The target was a DUF3077 domain-containing protein from Pseudomonas: MDKLVPAPPAPERQFFTTTPDLSFEDALAHASSVLRCAAVAAQTAGDQLDGPSRTLVLSVMHLVDMASVMVDRSLECVLPR

The starting antibody Fv, with its heavy chain (HC) and light chain (LC) each numbered sequentially, was: VH: QVQLQESGPGLVKPSETLSLTCTVSGFSISNYKWHWVRQAPGKGLEWLGVINPKGGTNYNTPFTSRLTISVDTSKNQFSLKLSSVTAADTAVYYCARSDVLYFDHWGQGTLVTVSS VL: EIVLTQSPDFQSVTPKEKVTITCRASQSVFTILHWYQQKPDQSPKLLIKHAFESVSGIPSRFSGSGSGTDFTLTINSLEAEDAATYYCQQRRQGKYTFGQGTKLEIK

Predicted complex (target, then binder):
């Protein structure tokens, strides 16, 4: 049975230009979203590869997943403004 | 399992204060953010506000003058007070837990009717 | 304030068909958009988080996609138990907002 994989979302252009009105909590939530998009892109690319290249790209995906978990845990500690 | 249960009077007179309590069981209230969400009969969901266990609050803009959310960590409860109610405040009131960004647990909801 | 507009408001659906529901945000919400199912007289239940991520205990026929302002919830093979109202939700600038809801009924 083929696995259903959603298409990776494209990053929003404004994520690469920080704005002064972006709250600390919103910045962490934005970073979490960007990391999730990167993990999906890496998984998709890795699934199209073979051999050592596949292993390398999927390892990057796992590293990004780990970073995303740390950002999420930081979000749980942040008090509302 | 984490469970949330709303309690409080089901009938409130206009101009008075609506007061509800959410009791949390199966998990410590200190570890997450806690919300009140309401749903008028036949209508959609409306977020009211959130409290962090350390006492920080954030309220939806139309409610900033009337809404107070508080927490009692010793009882594992958080509460809602909405002052100066009208018939427009008649709704099912839900308490909910979030993992910052989304609501992962909801109470059963309690109907509060504002009527003379 | 960020407004979420769902389409359609209401849809009469046939079992085993593919159903799509859209949610459009008035400003970018990145991938911070989540979907809930609410059956009559029940509390909402989380279906999809972060636009496309699966939730434990939710049937695989439910999937999500999108980013920025345009999002879609898909039910790939509708079952009768999927008759419910569906809501999207975002969190940006410290505020949580729901779409107006999409009601699905069985033909």
């Amino acid at each position: 049975m083929d696995k259903l994989v959603p298409a990776p979302p494209a990053p929003e252009r404004q994520f690469f230009t920080t704005t002064p009105d972006l709250s600390f909590e919103d910045a962490l939530a934005h970073a979490s979203s960007v990391l999730r998009c990167a993990a999906v892109a890496a998984q998709t690319a890795g699934d199209q590869l073979d051999g050592p290249s596949r292993t390398l790209v999927l390892s990057v995906m796992h590293l990004v997943d780990m970073a995303s978990v740390m950002v999420d845990r930081s979000l749980e500690c942040v008090l509302p403004r | 399992q984490v469970q949330l249960q709303e309690s409080g009077p089901g009938l409130v007179k206009p101009s008075e204060t609506l007061s509800l309590t959410c009791t949390v069981s199966g998990f410590s209230i200190s570890n997450y953010k806690w919300h009140w969400v309401r749903q008028a009969p036949g209508k959609g969901l409306e977020w009211l506000g959130v409290i962090n266990p350390k006492g920080g609050t954030n309220y939806n803009t139309p409610f900033t003058s009337r809404l107070t959310i508080s927490v009692d960590t010793s009882k594992n409860q958080f509460s809602l007070k909405l002052s100066s109610v009208t018939a427009a405040d008649t709704a099912v009131y839900y308490c909910a837990r979030s993992d910052v960004l989304y609501f992962d647990h909801w109470g059963q909801g309690t109907l509060v009717t504002v009527s003379s | 304030e960020i407004v979420l507009t769902q389409s359609p408001d209401f849809q009469s659906v046939t079992p085993k068909e593919k159903v799509t529901i859209t949610c459009r945000a008035s400003q970018s919400v990145f991938t911070i958009l989540h979907w809930y199912q609410q059956k009559p007289d029940q509390s909402p239940k989380l279906l999809i988080k972060h636009a496309f991520e699966s939730v434990s205990g939710i049937p695989s026929r439910f999937s999500g996609s999108g980013s920025g302002t345009d999002f879609t919830l898909t039910i790939n093979s509708l079952e009768a138990e999927d008759a419910a109202t569906y809501y999207c939700q975002q969190r940006r600038q410290g505020k949580y907002t729901f779409g107006q809801g999409t009601k699905l009924e069985i033909k």

All structures and binding effects described here were predicted by computation, not measured in a laboratory.

## Round 1: LC R91K

In the LC R91K mutant, predicted binding was preserved. The CDR-L3 arginine had formed salt bridges with target E25 and D26. Lysine kept the bridge and packing at E25 but lost D26, suggesting that the D26 bridge added little. The starting design remained the incumbent, the best design so far.

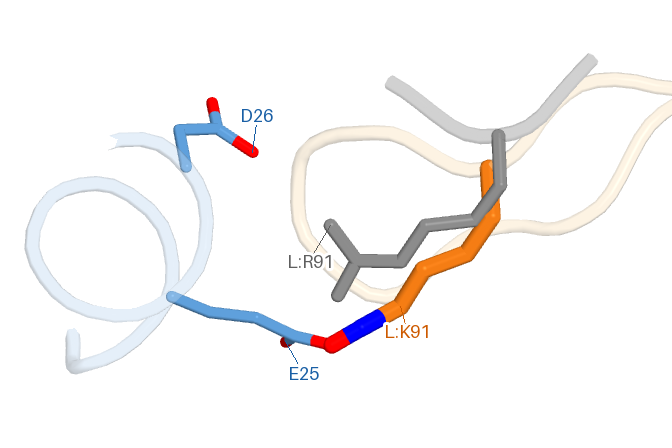
LC R91K, with the old side chain in gray, the new one in orange, and target E25 and D26 in blue. Each close-up shows one of several predicted models, with close polar atoms joined by dashes; the text counts only contacts that most of the models share.

## Round 2: LC F30N

Introducing LC F30N kept the predicted affinity level with the incumbent's. The CDR-L1 phenylalanine had rested against target H30, and asparagine hydrogen-bonded to that histidine in a shifted pose. Trading ring packing for a polar contact brought no advantage, so phenylalanine stayed.

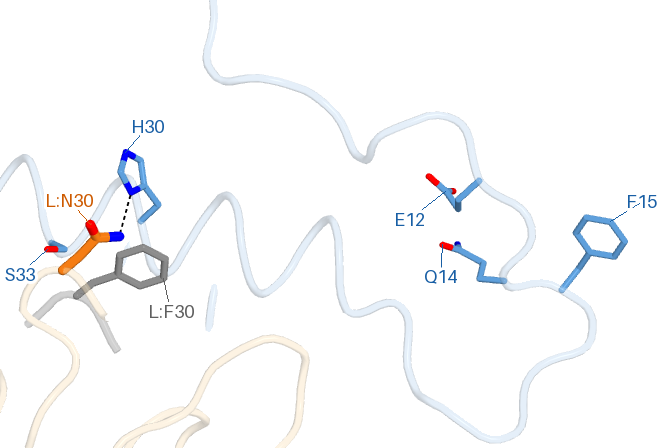
LC F30N with target F15, H30 and S33.

## Round 3: LC S28D

Given LC S28D, computed binding stayed level. This CDR-L1 serine had no lasting contact with the target, and the aspartate variant could not be placed reliably, so what the added charge did was unclear. The substitution was not kept.

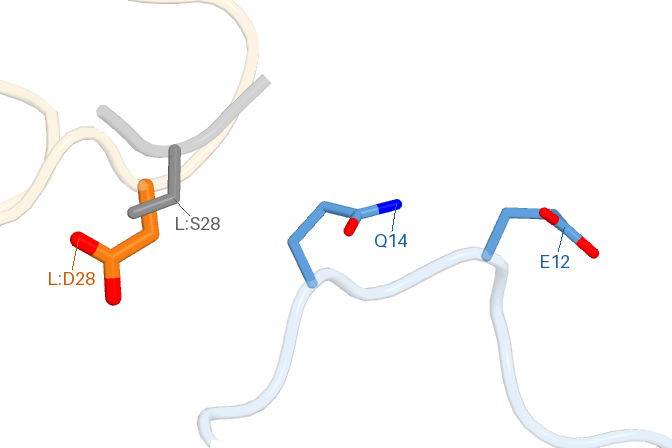
LC S28D with target E12 and Q14.

## Round 4: LC E53Y

Next came LC E53Y, which neither raised nor lowered the modelled affinity. The CDR-L2 glutamate had both packed against target R36 and formed a salt bridge with it. Tyrosine gave up the charge pair but retained the packing as the pose moved, so the bridge appeared replaceable. The incumbent stood.

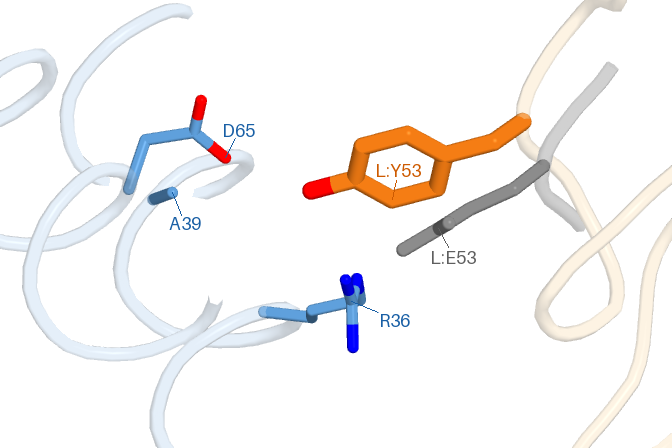
LC E53Y with target R36, A39 and D65.

## Round 5: HC G56A

For HC G56A, the predicted verdict was neutral. Glycine in CDR-H2 had only grazed target P80, and alanine only grazed target L79. An extra methyl group at the rim of the interface seemed to bury too little to matter, and it was not adopted.

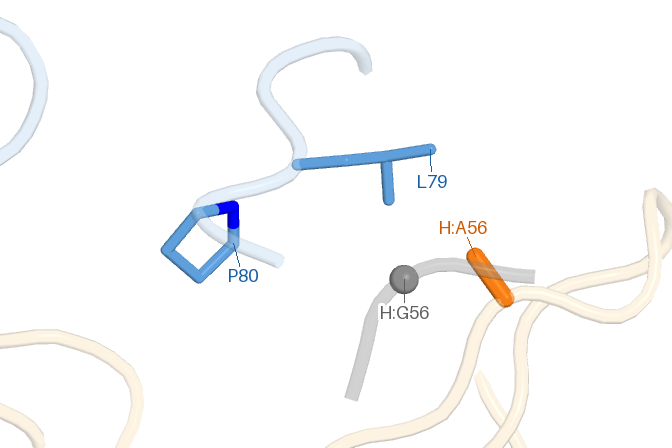
HC G56A with target L79 and P80.

## Round 6: LC E53W

In the LC E53W mutant, predicted binding was diminished. Glutamate had paired with target R36, whereas the tryptophan variant had no dependable pose. Because uncharged tyrosine had been tolerated, the size or shape of the indole was a likelier cause than the lost charge alone. Glutamate was retained.

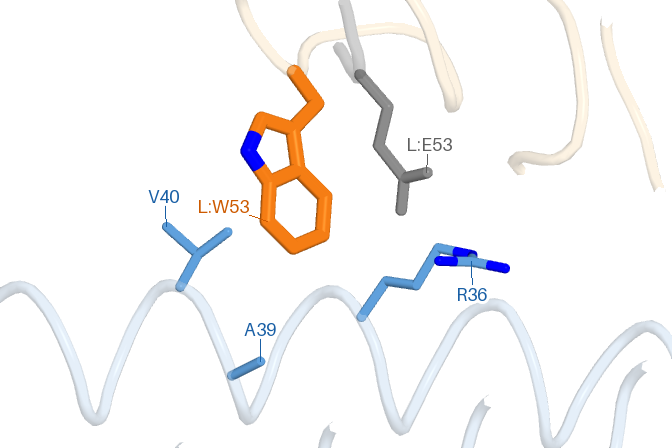
LC E53W with target R36, A39 and V40.

## Round 7: LC F30L and LC F52A

Introducing LC F30L together with LC F52A lowered the predicted affinity, and both were discarded. LC F30 had lain against target H30, and LC F52 against target R36 and V40; the variant's contacts were uncertain. The earlier tolerance of LC F30N cast suspicion on losing the LC F52 ring, but neither substitution was tested alone.

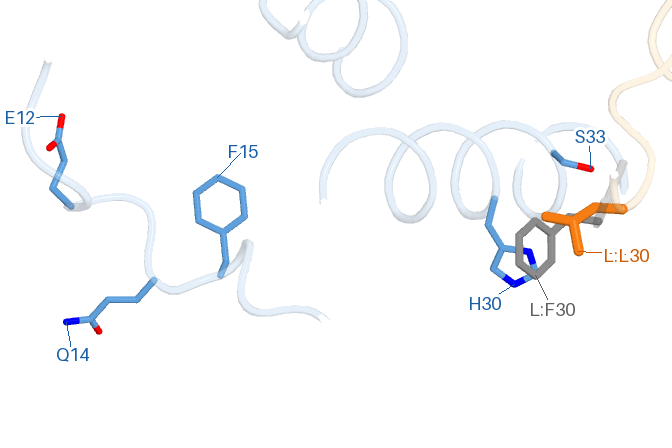
LC F30L with target F15, H30 and S33.

## Round 8: LC T31W

Given LC T31W, computed binding dropped. The small CDR-L1 threonine had hydrogen-bonded to S33 on a target helix. No reliable pose emerged with tryptophan, which lacks the hydroxyl and may have been too large to sit so close to the helix. The incumbent was unchanged.

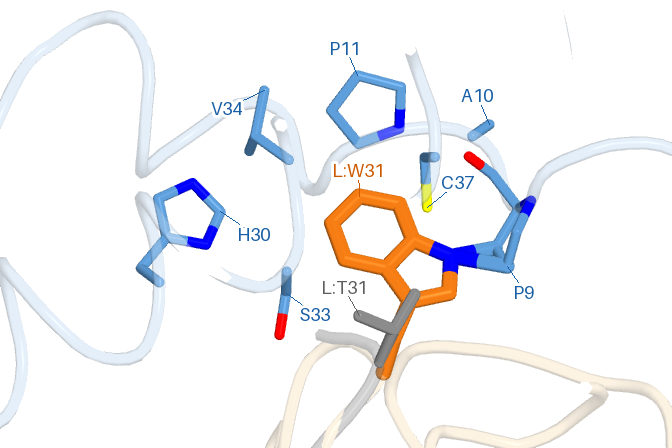
LC T31W with target H30, S33, V34 and C37.

## Round 9: LC I32W

With LC I32W, modelled affinity was lowered relative to the incumbent. Isoleucine in CDR-L1 had packed against target A29, whose tiny side chain lets a partner approach the helix backbone. Tryptophan plausibly obstructed that approach, although its placement was too uncertain to show this. It was set aside.

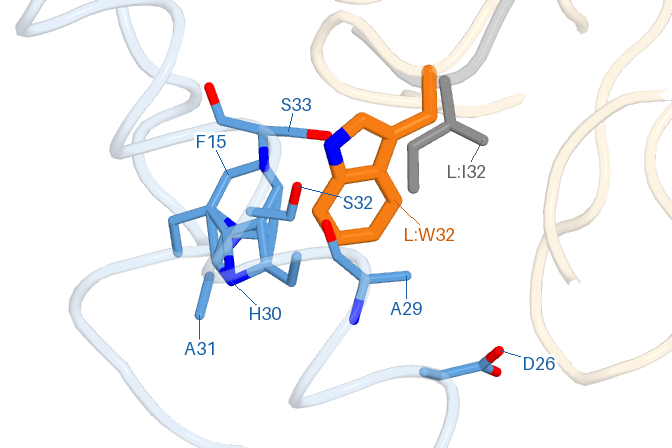
LC I32W, laid onto the earlier design's pose, with target D26, A29, H30 and S33.

## Round 10: LC G94S

The computed verdict on LC G94S was neutral. Glycine in CDR-L3 had made no consistent target contact, while serine offered a hydrogen bond to target E25. A new hydrogen bond often only repays the cost of displacing water, which may have happened here. Glycine stayed.

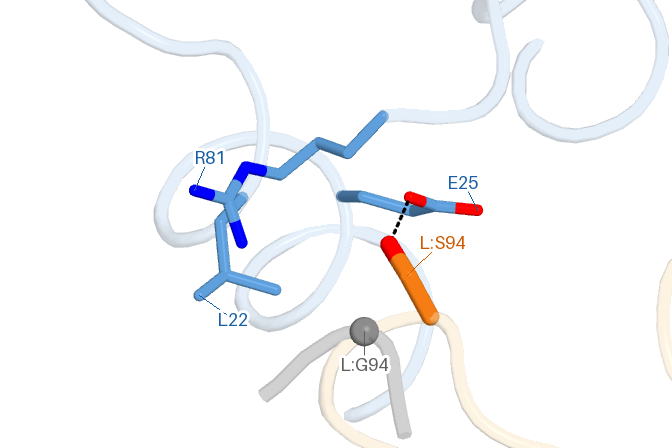
LC G94S with target L22, E25 and R81.

## Round 11: LC T31E

The LC T31E mutant showed diminished predicted binding and was dropped. A longer, charged side chain replaced the threonine that had bonded to target S33, and the complex could not be modelled with confidence. Taken with LC T31W, this suggested a preference for a small, neutral, polar residue.

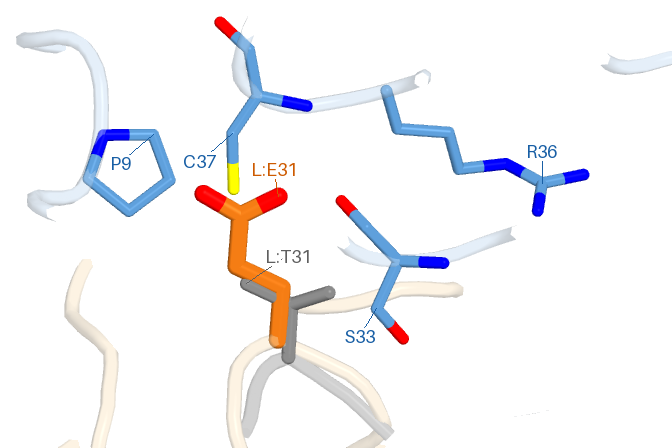
LC T31E, laid onto the earlier design's pose, with target S33, R36 and C37.

## Round 12: LC G94R

Introducing LC G94R lowered the expected affinity. Glycine had no stable contact to lose, and arginine might have complemented nearby target E25, yet the variant found no trustworthy pose. Since serine had been tolerated, limited room was a possible explanation. The incumbent held.

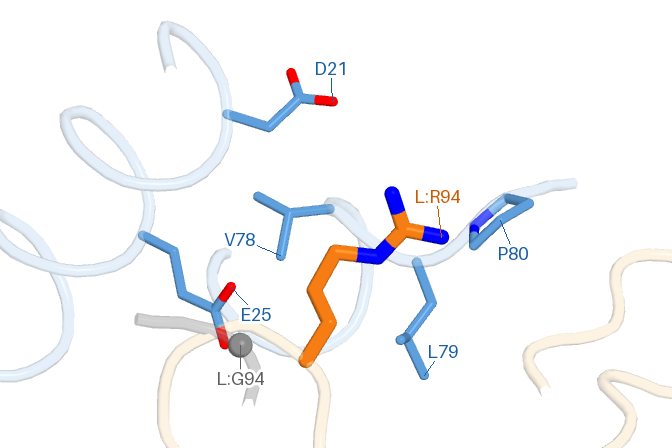
LC G94R with target D21, E25 and P80.

## Round 13: LC I32N

Given LC I32N, predicted binding rose sharply. Where isoleucine had simply packed against target A29, asparagine hydrogen-bonded to that residue's backbone. The pose shifted, and the backbone of HC V100 in CDR-H3 gained a hydrogen bond to target E76.

Asparagine is compact, unlike the tryptophan tried here, and its amide can engage a backbone as isoleucine's side chain cannot. That combination probably helped seat both chains against the target. This variant became the incumbent.

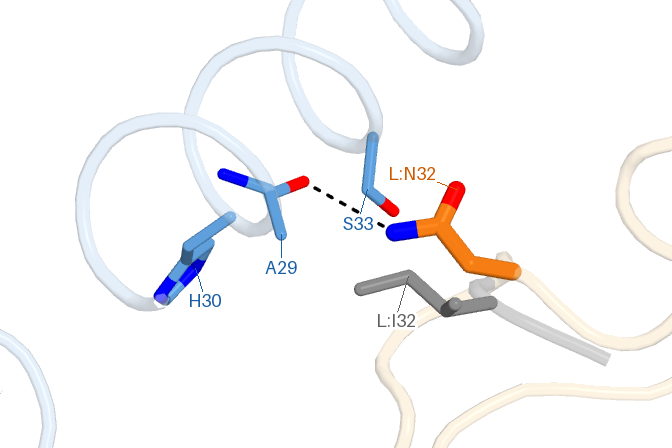
LC I32N with target A29, H30 and S33.

## Round 14: LC F30G

Relative to the new incumbent, LC F30G neither raised nor lowered the modelled affinity. Phenylalanine had packed against target A29 and H30, whereas glycine merely brushed target S33.

As the binder moved, HC K33 gained a salt bridge to target E25, HC V100 packed against that same glutamate, and HC D99 packed against target E76. Meanwhile HC N58 left target P80, and HC V100 lost its contacts with target D72 and E76. These changes may have cancelled out, and the substitution was not kept.

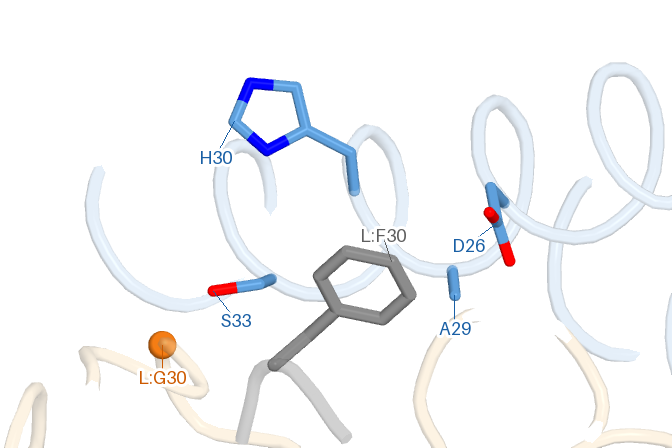
LC F30G with target D26, A29, H30 and S33.

## Round 15: HC Y32R

For HC Y32R, the predicted verdict was a gain. The CDR-H1 tyrosine had made no steady contact, and arginine only just reached target E76. In the altered pose, HC K33 hydrogen-bonded to the backbone of target L79, while HC N52 lost its packing there. Target S33 gained packing from LC T31 and a hydrogen bond from LC N32.

So light a touch by arginine hardly explained the result; attraction to the acidic surface and the rearranged contacts may both have contributed. HC Y32R was carried forward.

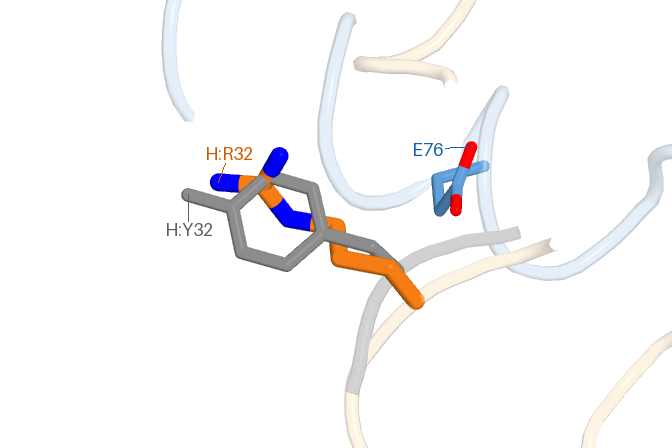
HC Y32R with target E76.

## Round 16: HC Y102L and LC Q93S

In the mutant combining HC Y102L and LC Q93S, predicted binding was enhanced. Neither tyrosine nor leucine at HC 102 held a target contact. LC Q93 had only skimmed target D26, whereas serine hydrogen-bonded to it through its own backbone, as glutamine had in the starting design.

With a shift in pose, HC K33 moved its hydrogen bonds from the backbone of target E76 and L79 to that of L75 and V78. HC N58 lost its packing against target P80, and HC D99 came near the like charge of target E76. Better seating of the loops was a possible reason for the gain, but neither substitution could be credited alone. Both entered the incumbent.

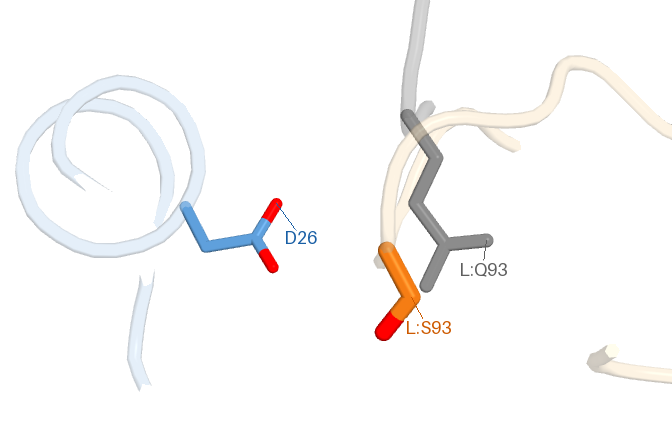
LC Q93S with target D26.

## Round 17: HC K33R and HC D99A

Introducing HC K33R with HC D99A greatly lowered the predicted affinity. Lysine had bonded to the backbone of target L75 and V78; arginine bonded instead to that of E76 and L79, and leaned on L79. Alanine removed the aspartate's like charge beside target E76 but scarcely touched it. The pose changed, separating HC V50 from target P80, although LC S93 gained a hydrogen bond to target D26.

Relieving an apparent repulsion thus did not guarantee improvement. The altered grip on the target's terminal loop may have been costly, but the two substitutions could not be disentangled. Neither was kept.

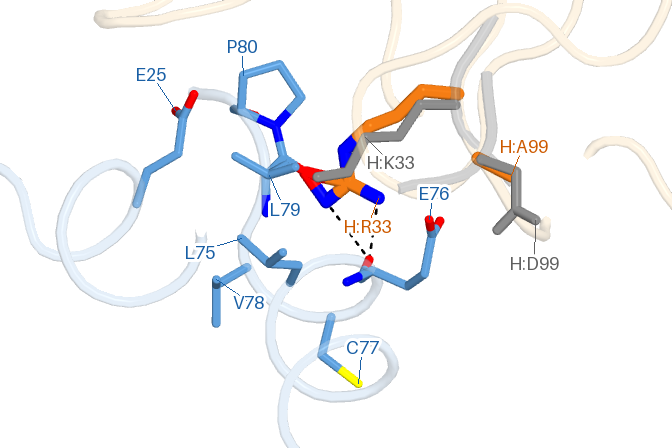
HC K33R and HC D99A with target L75, E76, V78, L79 and P80.

## The resulting design

The best design in the series carried LC I32N, LC Q93S, HC Y32R and HC Y102L: VH: QVQLQESGPGLVKPSETLSLTCTVSGFSISNRKWHWVRQAPGKGLEWLGVINPKGGTNYNTPFTSRLTISVDTSKNQFSLKLSSVTAADTAVYYCARSDVLLFDHWGQGTLVTVSS VL: EIVLTQSPDFQSVTPKEKVTITCRASQSVFTNLHWYQQKPDQSPKLLIKHAFESVSGIPSRFSGSGSGTDFTLTINSLEAEDAATYYCQQRRSGKYTFGQGTKLEIK

It ranked far above the start in predicted binding, and its interface was modelled with moderate confidence.

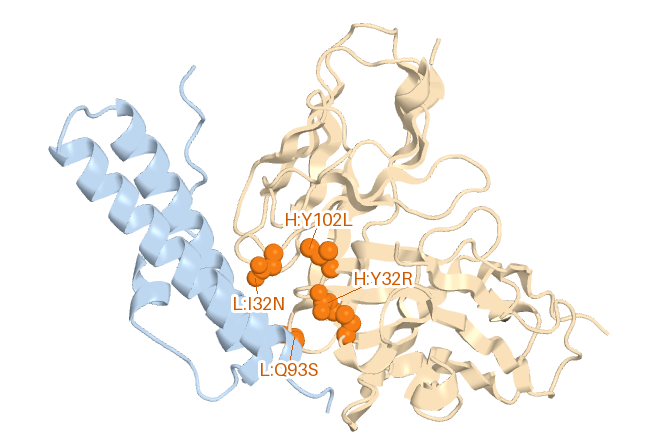
The whole final complex, with the target in pale blue, the binder in pale orange, and side chains that differ from the start as orange spheres.

## What this target wanted from a binder

Along the target helix bearing A29 and S33, the predictions favored compact, neutral hydrogen-bonding side chains: asparagine at LC 32 for the A29 backbone, and threonine at LC 31 for S33. Farther along, LC H50 and LC E53 held target R36, and the LC F52 ring covered target V40. At the acidic end, a positive residue at LC 91 paired with target E25, HC L101 packed against it, and the LC S93 backbone engaged target D26.

Near the target's C terminus, the predictions favored arginine at HC 32 and keeping HC K33 and HC D99 together, with the lysine bonded to the target backbone. HC V100 met target D72 and E76, while HC V50 and HC N52 packed against target P80. Leucine at HC 102 and serine at LC 93 were supported only as a pair.

LC 30 tolerated losing its ring, and LC 53 accepted tyrosine. The predictions disfavored tryptophan at LC 31, 32 or 53, glutamate at LC 31 and arginine at LC 94, along with the pairings of LC F30L with LC F52A and HC K33R with HC D99A.